# Fitting an antibody to an HMA domain

How does an antibody grip a surface where exposed hydrophobic side chains, charged groups and bare glycine backbone lie side by side? Nonpolar patches can be covered, but any polar group buried along with them gives up water and needs a new partner. That was the problem posed by this site on an HMA domain-containing protein from Treponema, and the binder was an antibody Fv.

Target sequence: MEQKIYVAGMTGSEDEQKTAAAVSAVAGVKRCVVNFEKAQVFVDYDENTADIEKTIRDAISSCGFDVLG

Starting antibody: VH: EVQLVESGGGLVQPGGSLRLSCAASGFTDGVYRDHWVRQAPGKGLEWVASIFTEIDTTYYADSVKGRFTISADTSKNTAYLQMNSLRAEDTAVYYCARSDLTRGPGIPFDYWGQGTLVTVSS VL: DIQMTQSPSSLSASVGDRVTITCRASQSISNRLAWYQQKPGKAPKLLIYSASSLESGVPSRFSGSRSGTDFTLTISSLQPEDFATYYCQQGTASSATFGEGTKVEIK

This is the structural model for those sequences.
């Protein structure tokens, strides 16, 4: 399952690396690409993992950024 | 040069409807979120509604939920505010504003139009 | 809903004075706070974002700070063009709230 998540507040490669690390650590996440210039987190994940979409969004928020939508 | 231009304000009776437009020009390809903010005569600023057109997500202040609808036409670079069931307390200057989502946290309103006046009076 | 309590509602000051305006959030908002200046008949103008970051083109006499849920805008030496109304604003993904405003008037 692939999803593009919009995230406000990332301003450089350090923020990308922090966000990518947090999302990649979520159980069921297969791949994560973060692009701060596009305000995007791309994630490929196992949709059968319980609450994975919320867990991904919570991981991003815990980095200090604002998940949109 | 970036610019936001509001239009569509005017005088309307209570219970009436009005549609505001916000035309955006000069913006680069980027990730933006559009807002309406109003200011009643002699009063402070009140956020009204926001839209993020990339995913068609909308949010409203409690004071306008069920009466106002924010929308956008990305092919025209224009956001809209449809205002129904208008009340005297909706009288205000309505500003459109735009946020650049690649800024730091808090989603500040980076760009503002000059506003359009809506008067709701018998 | 997050309430923003801004104080004072107005103040009188002279050119050269140090001016301090405060906003308090009803719950933690981290550094998600902006400050705006508005002159009569004009749209607001962004001064400070993320609590303490100065917007491009804004004079360095403006600064912002945070202590917990208390946020402060400081004008270190008031200039004639600084007589205006100032607003704080918090923003989340789903809402935004402005403080009531502080009118800075010439003494």
């Amino acid at each position: 399952m692939e999803q593009k998540i919009y995230v406000a507040g990332m301003t450089g490669s350090e923020d990308e690396q922090k966000t990518a690390a947090a999302v990649s650590a979520v159980a069921g996440v297969k791949r994560c690409v973060v692009n701060f210039e596009k305000a995007q987190v791309f994630v490929d994940y196992d949709e059968n993992t319980a609450d994975i979409e919320k867990t991904i969004r919570d991981a991003i928020s815990s980095c200090g950024f604002d998940v949109l939508g | 040069e970036v610019q936001l231009v509001e239009s569509g304000g005017g005088l309307v009776q209570p219970g009436g409807s009005l549609r505001l437009s916000c035309a955006a020009s000069g913006f680069t390809d980027g990730v933006y979120r559009d807002h309406w903010v109003r200011q009643a005569p002699g009063k402070g600023l009140e956020w009204v509604a926001s839209i993020f057109t990339e995913i068609d997500t909308t949010y409203y202040a409690d004071s306008v939920k069920g009466r106002f609808t924010i929308s956008a036409d990305t092919s025209k670079n224009t956001a809209y505010l449809q205002m129904n069931s208008l009340r005297a307390e909706d009288t205000a200057v309505y500003y459109c504003a735009r946020s650049d989502l690649t800024r730091g946290p808090g989603i500040p309103f980076d760009y503002w139009g000059q506003g359009t006046l809506v008067t709701v009076s018998s | 809903d997050i309430q923003m309590t801004q104080s004072p509602s107005s103040l009188s000051a002279s050119v050269g004075d140090r001016v301090t305006i405060t906003c308090r959030a009803s719950q933690s908002i981290s550094n998600r706070l902006a400050w705006y200046q508005q002159k009569p008949g004009k749209a607001p103008k962004l001064l400070i974002y993320s609590a303490s970051s100065l917007e491009s083109g804004v004079p360095s006499r403006f600064s912002g700070s945070r202590s917990g849920t208390d946020f402060t805008l400081t004008i270190s030496s008031l200039q004639p063009e600084d007589f205006a109304t100032y607003y704080c604003q918090q923003g989340t993904a789903s809402s935004a709230t402005f403080g009531e405003g502080t009118k800075v008037e010439i003494k």

None of these antibodies was made or assayed; structures and binding effects alike were computed. Numbering ran sequentially along each chain, without an antibody numbering scheme. Antibody residues carry VH or VL here, and all others belong to the target.

At the outset, CDR-H2 lay against Tyr6 and Leu68, CDR-H3 ran alongside Ala8 and Gly9, and CDR-L1 reached Asp66. Each trial was compared with the parent sequence, meaning the best design up to that point.

## CDR-H3 and CDR-H2

We began with VH L101D, and predicted affinity fell. VH Leu101, in CDR-H3, had rested on Ala8 and Leu68 while making a backbone hydrogen bond with Gly9. Aspartate kept all of these contacts, so the likely cost was chemical: a carboxylate now sat against nonpolar side chains that could not replace its lost water.

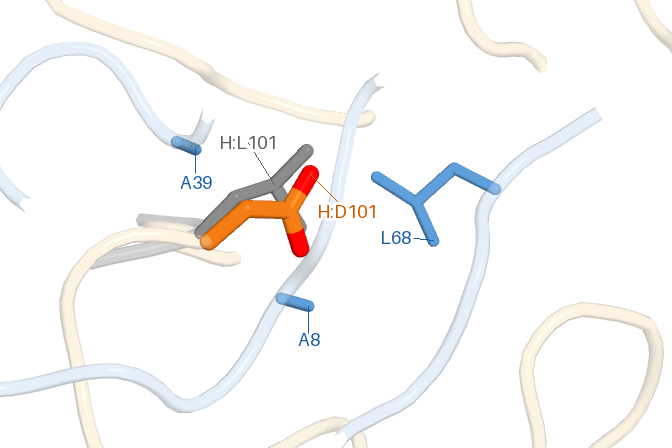
VH L101D beside the target's Ala8, Ala39 and Leu68, with the old side chain gray, the new one orange and target residues blue. Throughout, dashed lines are the polar contacts of just the one model drawn; the text counts only contacts that most of the models share.

The CDR-H2 pair VH F52W + I55V underperformed badly in silico. VH Phe52 had covered Tyr6 and Leu68, and VH Ile55 had touched Tyr6 and Gly69. The mutant could not be placed reliably on the target, so its contacts were unknown. A bulkier ring might have crowded the patch, or a shorter branch left a gap, but the trial could not separate the two.

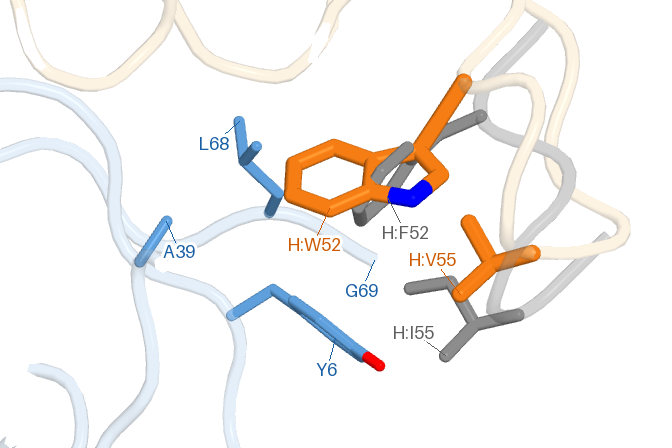
VH F52W + I55V with the target's Tyr6, Ala39, Leu68 and Gly69.

Back in CDR-H3, VH T102V + P108Y was predicted to be harmless, though no improvement. Valine kept the threonine's contact with Glu37 and added Phe36, while VH position 108 made no lasting contact as either residue. Some packing appeared elsewhere, but the backbone hydrogen bond between VH Arg103 and Gly9 went, and gains and losses may have cancelled.

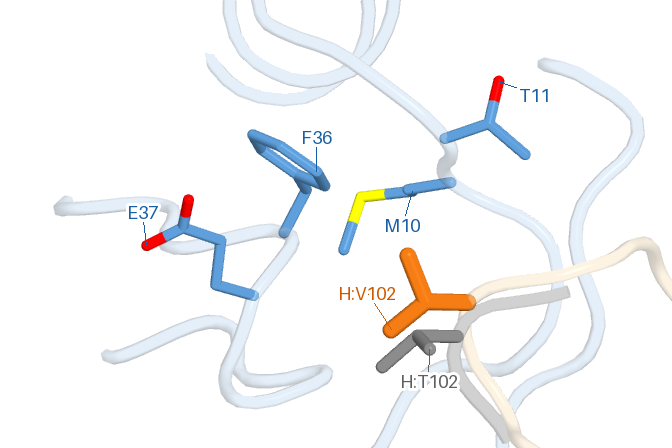
VH T102V near the target's Met10, Thr11, Phe36 and Glu37.

With VH G104S, predicted affinity stayed about level. The glycine had only grazed Gly9 and Thr11, and serine did little more, also brushing Ala8. VH Pro105 settled against Gly9 as VH Arg103 lost its hydrogen bond there, suggesting that the loop tip could rearrange at little cost.

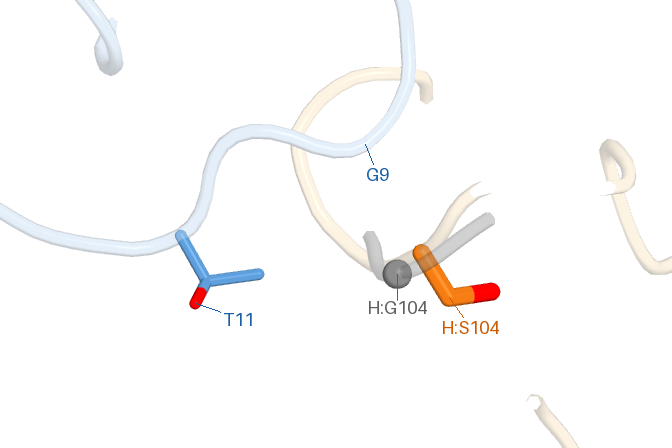
VH G104S next to the target's Gly9 and Thr11.

## Around Asp66 and Tyr6

VL R32K, in CDR-L1, was predicted to bind more tightly and became the parent sequence. The arginine had formed a salt bridge with Asp66 and a hydrogen bond to the backbone of Gly64. Lysine kept the salt bridge and its packing against Asp66, but the Gly64 bond disappeared, as did one from VH Gly106 to Asp66. The contacts therefore did not explain the gain, although the smaller charged group may have fitted more easily.

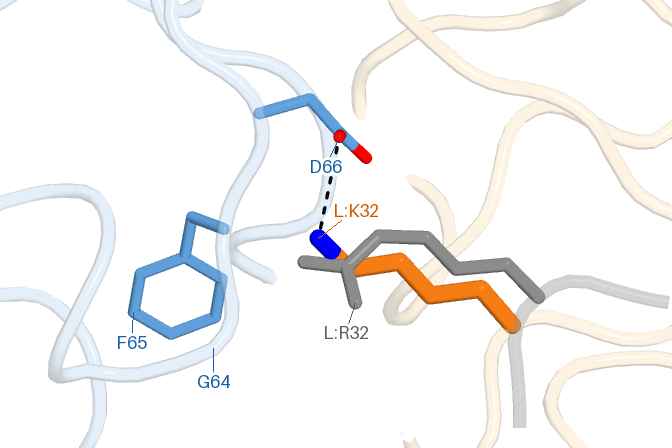
VL R32K with the target's Gly64, Phe65 and Asp66.

At the same position, VL K32V made predicted affinity fall sharply. Lysine had paired with Asp66, whereas the valine design yielded no trustworthy model of the complex. Valine is short and uncharged, so the natural inference was that this aspartate needed a long, positive partner.

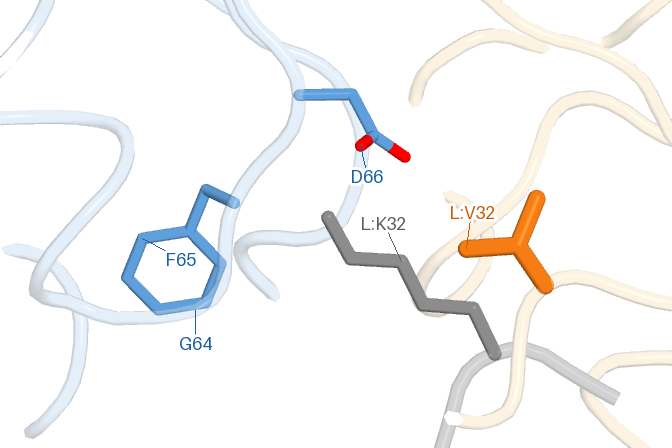
VL K32V beside the target's Gly64, Phe65 and Asp66.

VH F52Y was predicted to be very harmful. The phenylalanine had lain on Tyr6 and Leu68, and adding just a hydroxyl left the binding arrangement uncertain. Perhaps that oxygen had no room, or no hydrogen-bond partner, in this largely nonpolar spot. Here the effect belonged to VH position 52 alone.

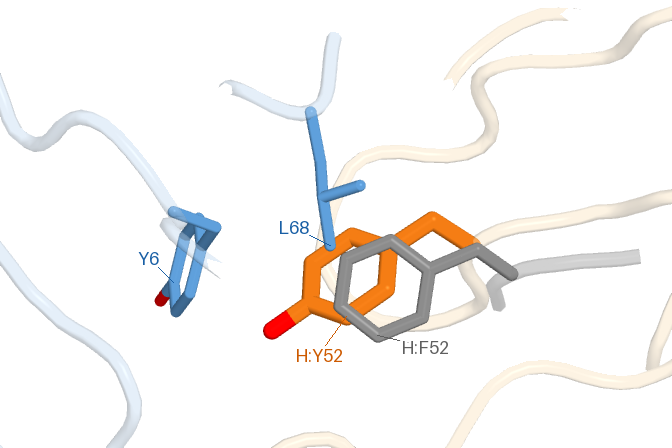
VH F52Y with the target's Tyr6 and Leu68.

## The rim and the light-chain loops

The next trial, VH T57V + VL S30R, outperformed the parent sequence in silico, and both mutations were carried forward. Neither original residue had held a steady contact. Now VH Val57, in CDR-H2, leaned on the terminal Gly69, while VL Arg30, in CDR-L1, lay over Gly64 and hydrogen-bonded to the backbone of Ser62. Arginine has the reach to find carbonyls exposed at a helix end like this one, but either mutation, or both, could have supplied the gain.

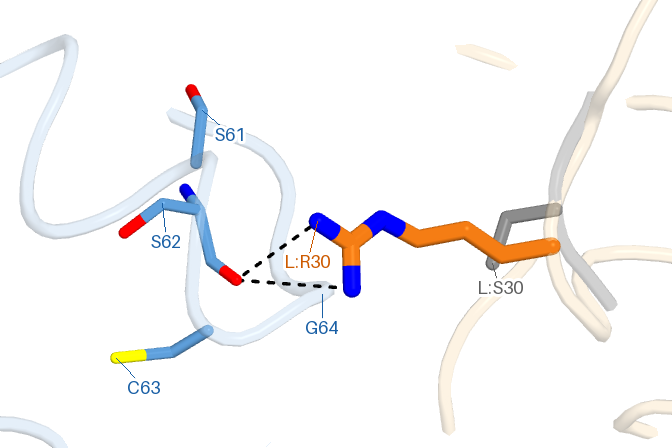
VL S30R near the target's Ser61, Ser62, Cys63 and Gly64.

Predicted affinity fell with VH R103G. By this stage the CDR-H3 arginine only skimmed Gly9 and Thr11, and glycine kept a faint touch on Thr11. So small a change in contacts hardly accounted for the result; glycine may have made the loop more flexible and costlier to order.

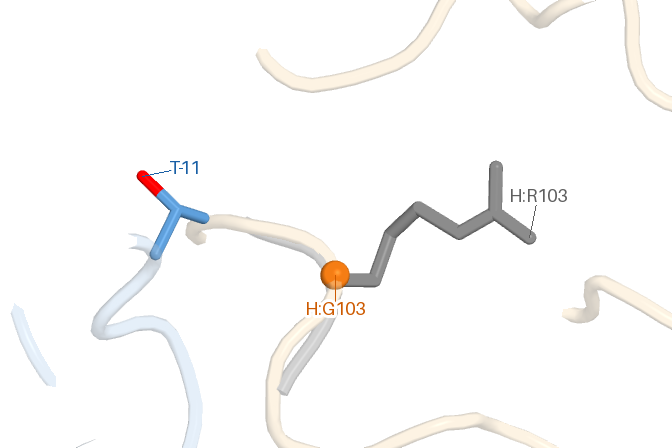
VH R103G beside the target's Thr11.

VH R33F + VL K32R performed much like the parent sequence in silico and was not kept. In CDR-H1, phenylalanine packed against Leu68, which VH Arg33 had scarcely reached, and VH Tyr59 gained a hydrogen bond to the backbone of Gly69. The restored VL Arg32 paired with Asp66 as lysine had. Since arginine had been the weaker choice there before, it may have masked a benefit from the phenylalanine.

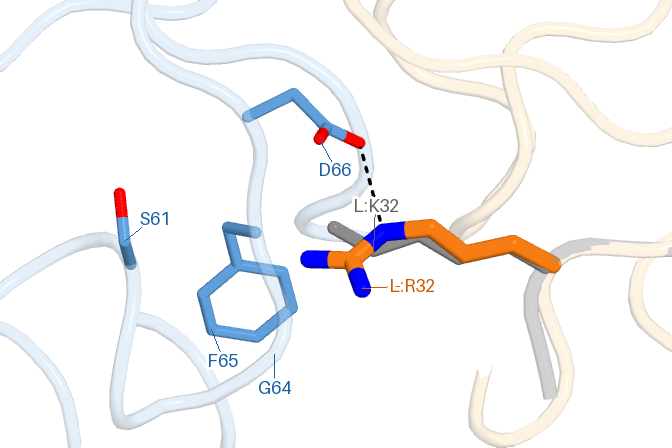
VL K32R with the target's Ser61, Gly64, Phe65 and Asp66.

In CDR-L3, VL G91K was predicted to bind far more weakly. The glycine had sat just within reach of Asp66, yet lysine formed no salt bridge or any other stable contact with the target. VL Arg30 also left Gly64 and picked up a hydrogen bond to the Ser61 backbone. The long side chain probably lacked room and disturbed its neighbors, so a nearby acid was no guarantee that a positive charge would help.

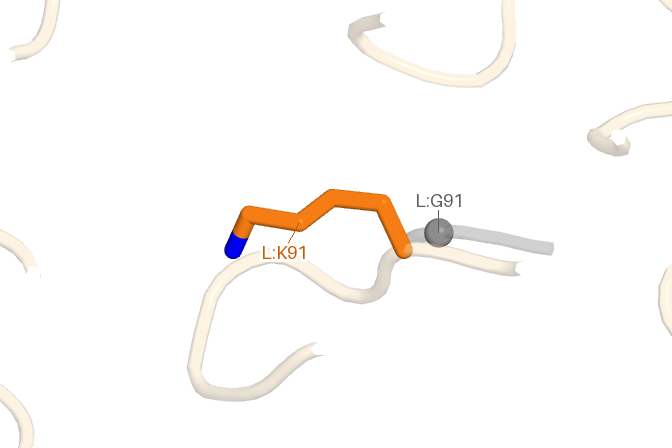
VL G91K, with no target residue close enough to be drawn.

Next door, VL T92I was predicted to be neutral. Threonine and isoleucine both made only glancing contact with Asp66, so the added hydrophobic surface apparently found nothing to cover. Some CDR-H3 packing on Glu37, Gly9 and Asp66 slipped away without an evident penalty.

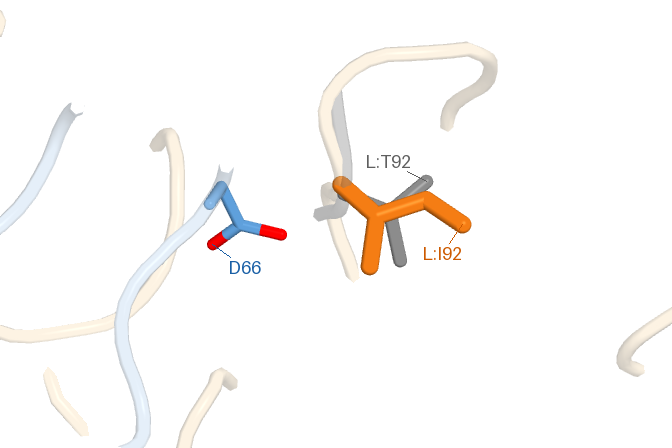
VL T92I beside the target's Asp66.

## Leu68 and the surrounding loops

VH F52L + VL R30K underperformed in silico. Leucine still touched Tyr6 and Leu68, though it lacked the broad, flat face of phenylalanine. Lysine lost the arginine's hold on both Ser62 and Gly64, and packing shifted in the VH loops. Either mutation could have been responsible, but the lysine that had suited VL position 32 found no steady partner at VL position 30.

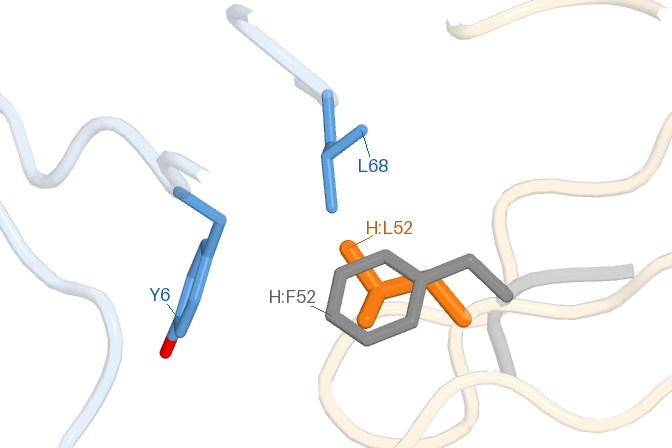
VH F52L with the target's Tyr6 and Leu68.

VH P105M left predicted affinity essentially unchanged. At the tip of CDR-H3, proline had rested on Gly9 and Phe65; methionine kept Phe65 and traded Gly9 for Gly64, while VH Ile107 came off Asp66. This looked like one modest nonpolar contact exchanged for another.

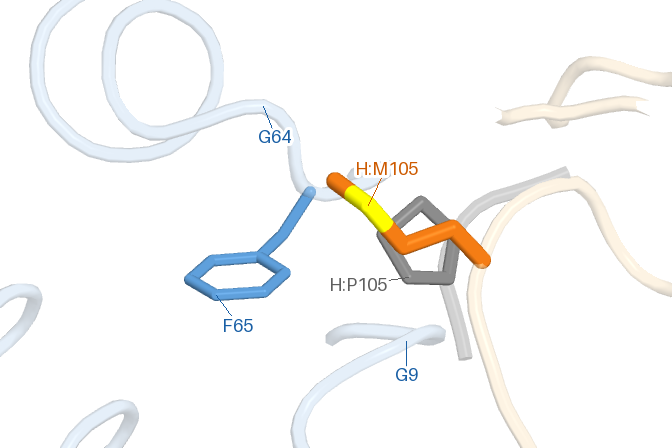
VH P105M near the target's Gly9, Gly64 and Phe65.

A steep drop in predicted affinity followed VL A93L. The CDR-L3 alanine had lightly touched Asp66, Val67 and Leu68, and leucine packed properly against the latter two. However, VL Arg30 lost its hydrogen bond to Ser62, and CDR-H3 lost packing on Gly9 and Asp66. The larger side chain may have acted as a wedge, gaining local contact while lifting other parts of the antibody.

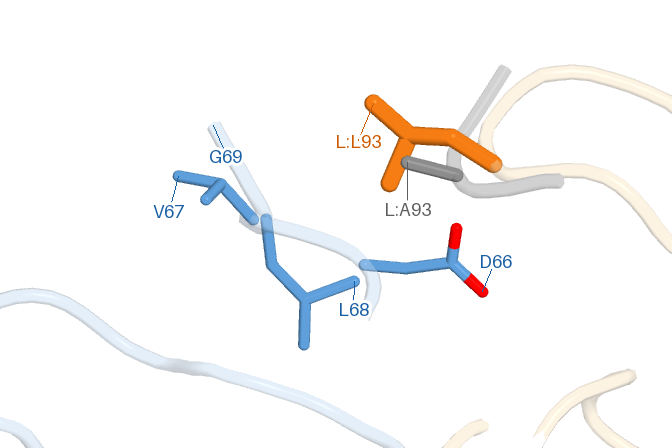
VL A93L with the target's Asp66, Val67, Leu68 and Gly69.

VH R33M was predicted to be helpful and joined the parent sequence. Where the CDR-H1 arginine had only brushed Leu68, methionine packed against it, and VH Tyr59 again found the Gly69 backbone, although CDR-H3 gave up some packing on Gly9 and Asp66. Replacing a charge with a nonpolar chain plausibly suited the neighborhood of a leucine, consistent with the contact phenylalanine had made from here.

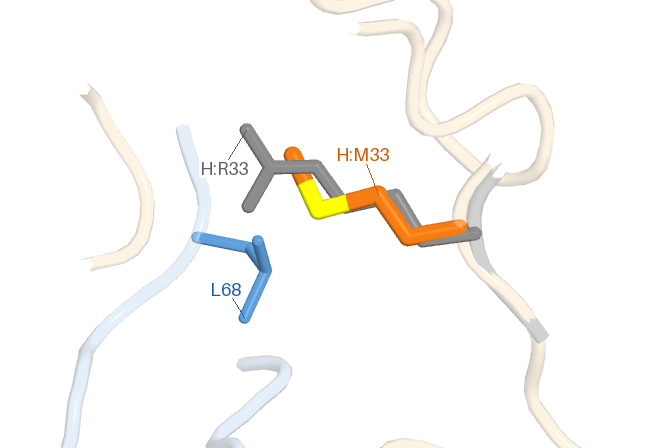
VH R33M beside the target's Leu68.

With VH T102Y, the antibody was predicted to bind more weakly. Threonine had packed on Glu37, whereas tyrosine lost that contact and merely skirted Met10, Thr11 and Phe36. VH Val31 came away from Lys38 and Ala39, and VH Ile55 from Leu68; a new backbone hydrogen bond from VH Gly104 to Gly9 did not compensate. Since valine had seemed acceptable here, the ring was probably too large.

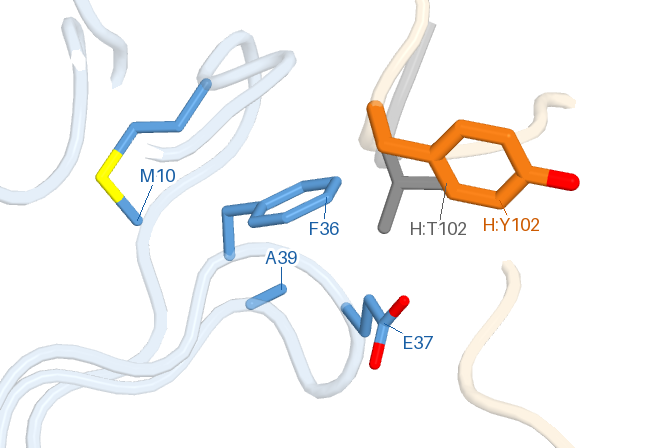
VH T102Y near the target's Met10, Phe36, Glu37 and Ala39.

## The whole interface

The best design overall carried VH R33M + T57V and VL S30R + R32K. It was predicted to bind far more tightly than the starting antibody, and its interface was modelled with confidence.

Final antibody: VH: EVQLVESGGGLVQPGGSLRLSCAASGFTDGVYMDHWVRQAPGKGLEWVASIFTEIDVTYYADSVKGRFTISADTSKNTAYLQMNSLRAEDTAVYYCARSDLTRGPGIPFDYWGQGTLVTVSS VL: DIQMTQSPSSLSASVGDRVTITCRASQSIRNKLAWYQQKPGKAPKLLIYSASSLESGVPSRFSGSRSGTDFTLTISSLQPEDFATYYCQQGTASSATFGEGTKVEIK

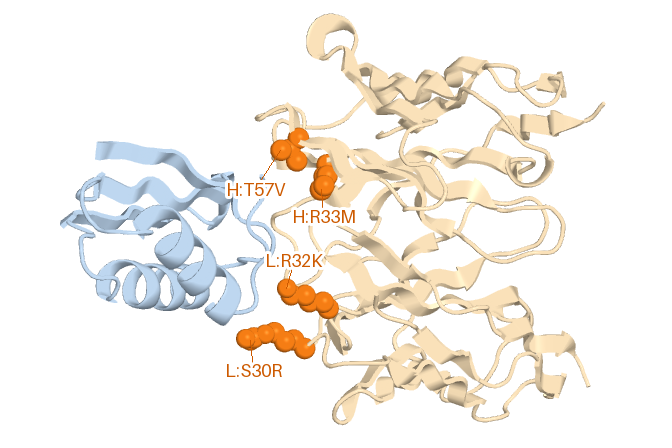
The whole final complex, with the target pale blue, the antibody pale orange and the side chains that differ from the start as orange spheres.

So what did this target want? The predictions favored nonpolar cover over Tyr6, Ala8 and Leu68: phenylalanine at VH 52, leucine at VH 101 and methionine at VH 33. Around that core, VH Glu54 hydrogen-bonded to Tyr6, VH Ile55 and VH Ile107 added packing, VH Val31 met Lys38 and Ala39, and a compact side chain at VH 102 fitted against Glu37.

They also favored a positive partner for Asp66 at VL 32, with lysine ahead of arginine. Exposed target backbone offered further holds: Gly9 for the main chain of VH Leu101, Gly69 for VH Tyr59, and Ser62 for VL Arg30. That arginine and the valine at VH 57 were supported only as a pair.

The predictions argued against aspartate at VH 101, tyrosine at VH 52 or 102, glycine at VH 103 and loss of the charge at VL 32. They also favored keeping VL 91 and 93 small, since bulk there was modelled as very costly even when it added contact with the target.